# Reshaping a minibinder against XerC

A leucine on the tyrosine recombinase XerC marked the spot where the second and third helices of a 79-residue minibinder met their target. All structures and outcomes here were computed, with a prediction model's score standing in for laboratory measurement.

Target sequence: MTTAGEEAWKREFFRNHLVGEKQLAGNTLAAYQRDLEQFWDWAEAQGYHGPAELETWALRRYLAWLGQKRLARTTIARKVSALRTYFKFLVRAGWLRENPVGVLHSPRLPRHLPVMLRYEQVEALLAAPRVDTPVGLRDRAILELLYGSGLRVSELTGLGLGDVDLSGRCLRVLGKGQRERLAPLGSVASGWLERYLQNRPRPHRPEEAGYVFLSARGRRLSRRAVYALVSRYAREAGLAPGVGPHTLRHCFASHLLEGGADLRSVQELLGHARLSTTQIYTHVTGWRLKEVYERAHPRAR

Starting binder: DDDMSEEEIEKRLLQTDDGLKIGQEAAEEFKDKPMTPEQRREVIKAARRLLMILTDYPKLDGLKPEIQEVLDDLQKVLQ

Predicted complex (target, then binder):
Amino acid sequence: MTTAGEEAWKREFFRNHLVGEKQLAGNTLAAYQRDLEQFWDWAEAQGYHGPAELETWALRRYLAWLGQKRLARTTIARKVSALRTYFKFLVRAGWLRENPVGVLHSPRLPRHLPVMLRYEQVEALLAAPRVDTPVGLRDRAILELLYGSGLRVSELTGLGLGDVDLSGRCLRVLGKGQRERLAPLGSVASGWLERYLQNRPRPHRPEEAGYVFLSARGRRLSRRAVYALVSRYAREAGLAPGVGPHTLRHCFASHLLEGGADLRSVQELLGHARLSTTQIYTHVTGWRLKEVYERAHPRAR
Amino acid sequence: DDDMSEEEIEKRLLQTDDGLKIGQEAAEEFKDKPMTPEQRREVIKAARRLLMILTDYPKLDGLKPEIQEVLDDLQKVLQ
């Protein structure tokens, strides 16, 4: 039942305020009324009995609920404006002490929106390279590592042959500040990495020989080249613009959390530096992180 | 990395402030209450947002202790 407490929510008073104060174009007035009726129905369904019970969290819950409805951002902005008008009225009229909408911000429309991929979309991206060539095998292994081990592009391009432990299913990764960590290597990524290594191009110069990923000419693969190939395969897989290596790393974290991994383990798998001096011993941490990864990541096994 | 423009830094600070408020309020609201599966998903989205900020934006290092406190609190309610 979406019965509004007409008196509790001051609906008639607000309706009169809109008519009397604004002399708005009828379209704007009608839109605000519809927007607020939707909000009041939602609030009543959530168990709120009047505006005094609403805190900033409740309004954020409403905005999150609207976001699930796949509305245009301009529509969301209008609904936020309607909420601001309503609560501003309630404060000015003395029905509320504080305006709970004051901390809400209309999202600015970015040039591109961050995209989170479902697992099926990740699969399509990872399968895009043709694996009957050495370059395609390389690209498949790169995508599998970005998603399956959560590497930064700089960590991937800097990965050395001595850092790969296929039998132990881990990677030794040198991160920012010369800190090492063990990154997990799932069975799927391990298989593709092994096939690539068996077909790895001959290094063109001695200083390039130790890097895992090489260009077709045998040079260390550049960060720019990795960004370009991920973008290209994303387009080939029919994915939205803006998908790149950061998207895969975000999916690594998101899918681990959805698979039940705890936040601290995901932080460590992503290579965060600890902020406190109470560090866990590396060998103990490595075993536990591998266990968490294997239970939670879709491509661990 | 040190290559973020001032506009990108400001955008990330706004995103961080929003994420912190959502996370702090969620942790407080659900410390003594169960969550619906839908509410749990929203809390996880908030936590992931803070987690990726820690990961990707070194110029926000001054906020790391505050972000970590909220992540710890969210971990408690998600268990």

That leucine was target L263. Each candidate was built from, and compared with, the best design so far, called the baseline.

## 1. T55→Q and P65→G

Binder T55, in helix 2, lay against target L270 and H272 and made a backbone hydrogen bond to R152. Binder P65, in helix 3, had no steady partner.

The candidate was far inferior by the score and was dropped. No reliable pose emerged. Glutamine may have been too long for threonine's niche, or glycine may have loosened helix 3.

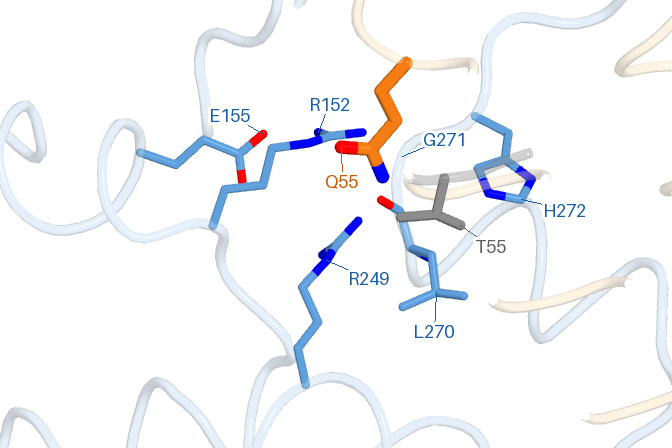
T55→Q near target R152, L270 and H272, with the old side chain gray, the new one orange and target residues blue. Only one of the repeated predictions is pictured each time, with dashes for its possible hydrogen bonds; a bond that most other predictions lack is treated as absent in the text.

## 2. M4→L, T55→Q and P65→G

The same pair came with a replacement at binder M4, a loop residue without lasting target contact.

Again the result was far inferior, leaving the baseline unchanged. The binder could not be placed reliably, so leucine evidently did not compensate for the pair.

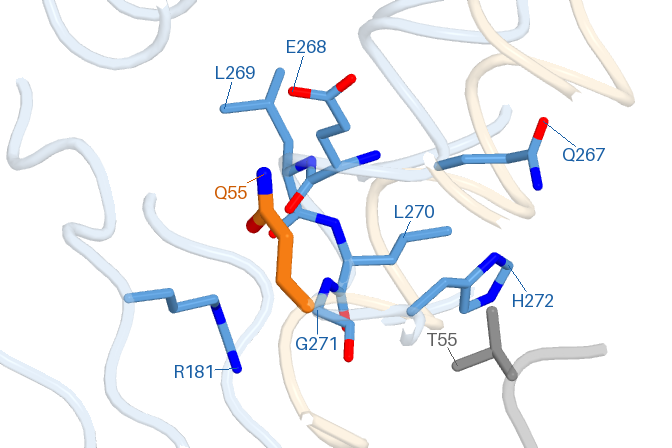
T55→Q overlaid on the earlier pose, near target Q267, L270 and H272.

## 3. L51→I and Q68→T

Binder L51, in helix 2, rested on target Q267. Binder Q68, in helix 3, hydrogen-bonded to that same glutamine and touched target L275.

Superior by the score, this candidate became the baseline. In a shifted pose, I51 met target L263, V266 and Q267, T68 met target Q23, and binder E10 gained a salt bridge to target R73. Isoleucine's branched shape may have suited the largely hydrophobic patch, although neither replacement was tested alone.

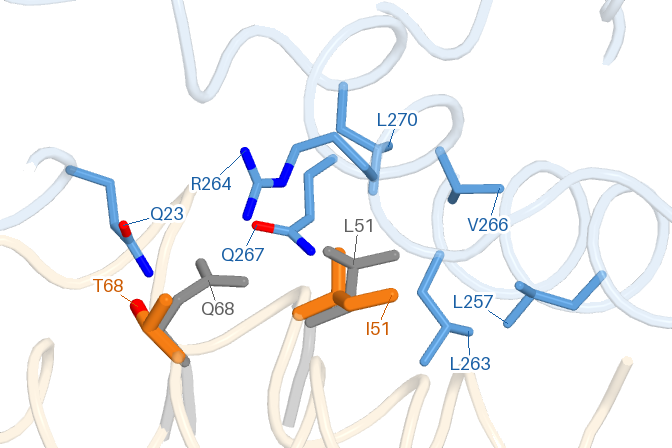
L51→I and Q68→T with target Q23, L263, V266 and Q267.

## 4. I44→V, R48→Y and L63→A

In helix 2, I44 touched target L257, and R48 lay across target M116 and S254. Binder L63, in helix 3, met target A77.

The score ranked this candidate far inferior, and it was set aside. No dependable pose remained to explain why, but smaller side chains at 44 and 63 could have left gaps, or a rigid ring could have crowded position 48.

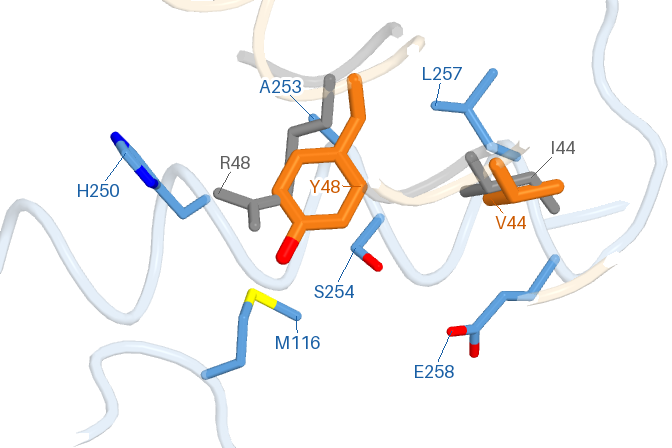
R48→Y and I44→V overlaid near target M116, S254 and L257.

## 5. L14→V and L60→S

Binder L14, in helix 1, leaned on target L109, while the binder's loop residue L60 grazed target T74.

This pair proved far inferior and was discarded. The prediction settled on no trustworthy pose. Losing both leucines may have removed hydrophobic support from the interface or the binder's own fold.

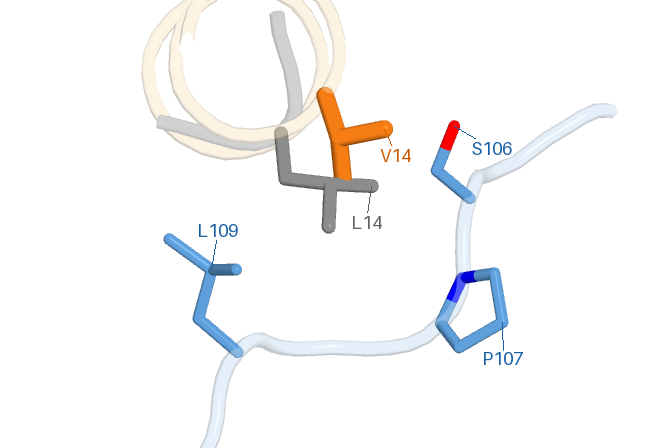
L14→V overlaid beside target S106, P107 and L109.

## 6. K45→N and T68→Q

Binder K45, in helix 2, had no steady contact, and T68 sat against target Q23.

The candidate was superior by the score, and both replacements were carried forward. N45 brushed target M116 and S254, while the restored Q68 lightly touched target L24, R264 and Q267. Such faint contacts did not explain the gain.

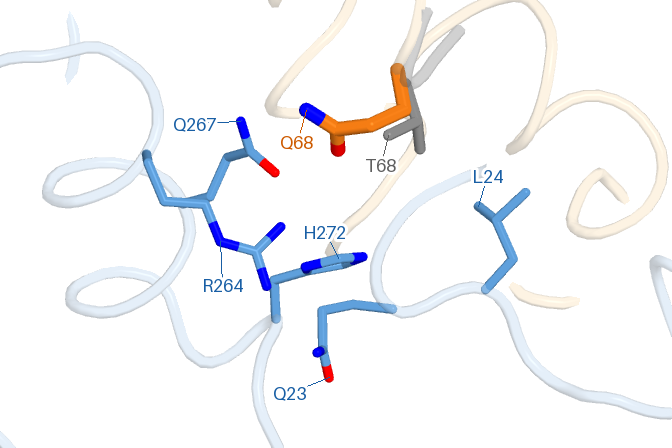
T68→Q among target Q23, L24, R264 and Q267.

## 7. L54→M and G62→Y

Binder L54, in helix 2, skimmed target Q267 and H272. Binder G62, in helix 3, made a backbone hydrogen bond to target Y32.

The score was essentially unchanged, so the baseline stayed. As the pose shifted, M54 settled on target H272, and Y62 kept the backbone bond while contacting target T28, Y32, R78 and S81. Broader contact did not by itself mean better predicted binding.

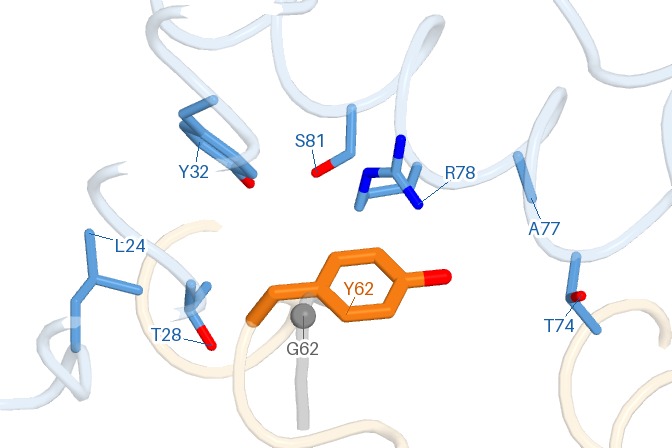
G62→Y with target T28, Y32, R78 and S81.

## 8. P65→A and L71→G

In helix 3, P65 by now lay against target L24, T28 and Y32, and L71 covered target L263.

Far inferior by the score, this candidate went no further. The pose moved, A65 held no steady contact, G71 scarcely reached target L263, and binder L78 lost that leucine too. Glycine offers no side chain and destabilizes helices, a plausible cause, though losing proline's contacts may also have mattered.

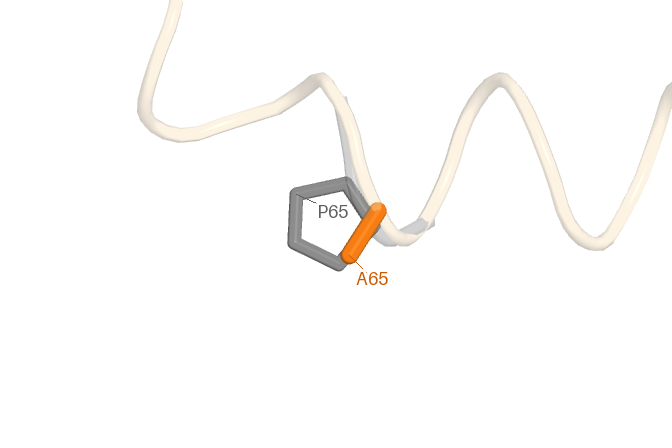
P65→A, with no target residue close enough to be drawn.

## 9. R48→T and G62→Y

Binder R48 stretched over target M116, H250, A253 and S254, hydrogen-bonding to the histidine. Binder G62 still had its backbone bond to target Y32.

This combination ranked superior and became the baseline. In a shifted pose, T48 fitted against target H250, A253 and S254, while Y62 kept its bond and touched target A77, R78 and S81. Tyrosine had brought no gain in candidate 7, which hinted at threonine without isolating it. A compact, neutral residue may have suited this spot better than arginine or the tyrosine of candidate 4.

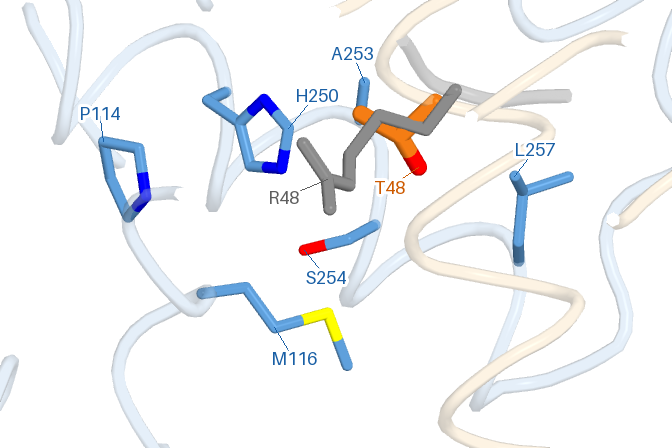
R48→T facing target M116, H250, A253 and S254.

## 10. I44→S, Y57→F and K64→L

Binder I44 nestled against target S254, L257 and E258. The binder's loop residue Y57 grazed target H246, and K64, in helix 3, grazed target H272.

The baseline held, as this candidate was far inferior. S44 retained only target L257, F57 had no steady partner, and L64 met target L24. Small, polar serine probably covered isoleucine's patch poorly, though the other replacements could have contributed.

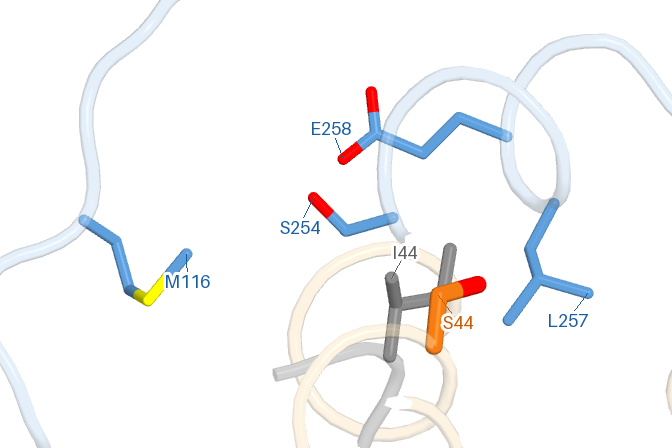
I44→S beside target S254, L257 and E258.

## 11. Q15→A, R41→Q and Q75→M

Binder Q15, in helix 1, touched target L113. In helix 2, R41 lay on target M116 and R118, bonded to the M116 backbone and formed a salt bridge with E258. In helix 3, Q75 contacted target D262 and L263, bonding to the latter's backbone.

By the score, the trio was far inferior, and it was rejected. A15 hardly reached target L113, Q41 made only a hydrogen bond to target E258, and M75 touched target L263 without bonding. The lost charge pair and backbone bonds were likely contributors.

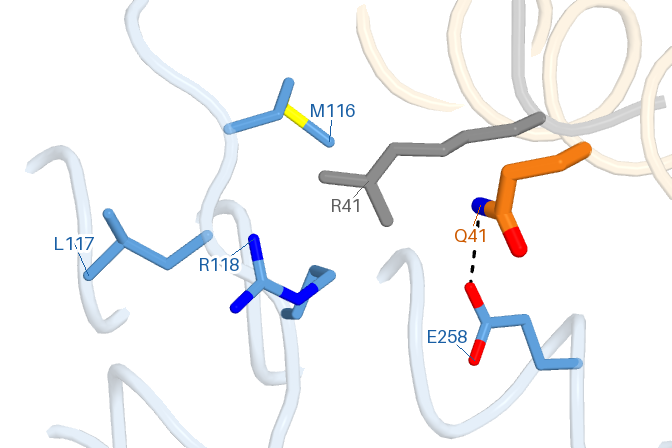
R41→Q near target M116, R118 and E258.

## 12. E29→I, R49→A and L54→M

Binder E29, in helix 1, had no steady partner. In helix 2, R49 rested on target L113, and L54 lightly met target Q267 and H272.

The candidate came out superior and took over as baseline. I29 remained out of contact, A49 brushed target L113, P114 and H250, and M54 lay against target Q267 and H272. Binder L14, Q15 and D18 gained contacts with target H112. Removing a bulky arginine may have let helix 1 approach this positively charged loop, but no replacement was isolated.

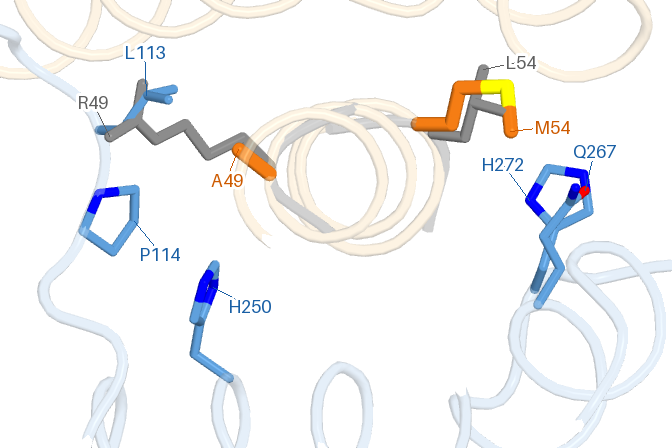
R49→A and L54→M with target L113, P114, H250, Q267 and H272.

## 13. I22→V, I44→A and K64→L

Binder I22, in helix 1, just reached target L113. Binder I44 spanned target M116, S254, L257 and E258, and K64 leaned on target H272.

This candidate was inferior by the score and was not kept. V22 met target P110, A44 retained only target L257, and L64 merely grazed target H272. Binder Q15 and R41 lost their bonds to the target backbone. The result again suggested that position 44 needed bulk, although it was never changed alone.

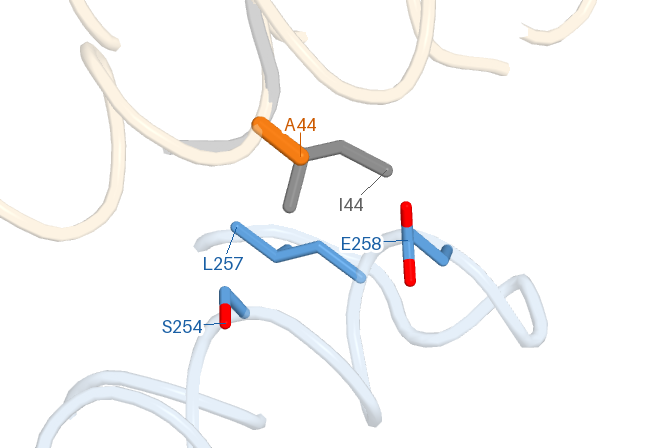
I44→A opposite target S254, L257 and E258.

## 14. L14→K and D18→E

In helix 1, L14 lay on target H112, while D18 hydrogen-bonded to that histidine's side chain and backbone and touched target L113.

The candidate scored about level with the baseline, which was retained. K14 still lay on target H112, and E18 touched target R111 and L113 while bonding to the H112 and L113 backbone. Lysine's long carbon stem apparently stood in for leucine, and glutamate for aspartate.

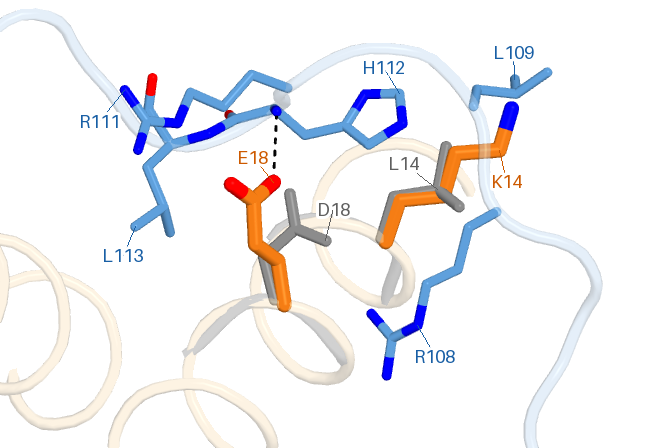
D18→E and L14→K along target R111, H112 and L113.

## The best design

Candidate 12 was the best overall, far superior to the start by the score, with a confidently predicted interface. It carried E29→I, K45→N, R48→T, R49→A, L51→I, L54→M and G62→Y.

Final binder: DDDMSEEEIEKRLLQTDDGLKIGQEAAEIFKDKPMTPEQRREVINAATALIMIMTDYPKLDYLKPEIQEVLDDLQKVLQ

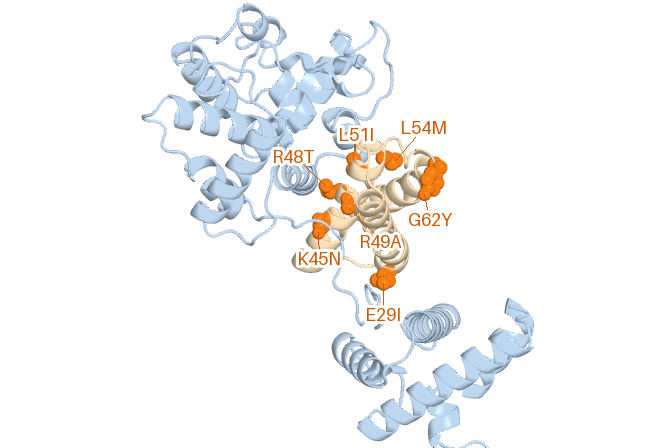
The final complex, with the target pale blue, the binder pale orange and side chains that differ from the start as orange spheres.

## What XerC wanted from a binder

The predictions favored an interface centered on helix 2: bulky, hydrophobic I44 against target M116 and L257, compact T48 by target A253, and I51 on target V266. Binder M52, M54 and T55 covered the area around target L270 and H272. From helix 3, L71, Q75 and L78 surrounded target L263.

Around that core, the favored design paired charges: R41 with target E258, E42 with target R111, D56 with target R152 and R249, and D72 with target R264. Polar binder side chains at 15, 18, 41 and 45 hydrogen-bonded to the backbone of the target loop from H112 to M116.

The predictions disfavored candidates that shrank binder I44 or L71, put a ring at 48, lengthened T55, trimmed L14 and L60, or stripped the bonding groups from R41 and Q75. Each warning came from combined replacements, with the most consistent pattern favoring a large hydrophobic side chain at position 44.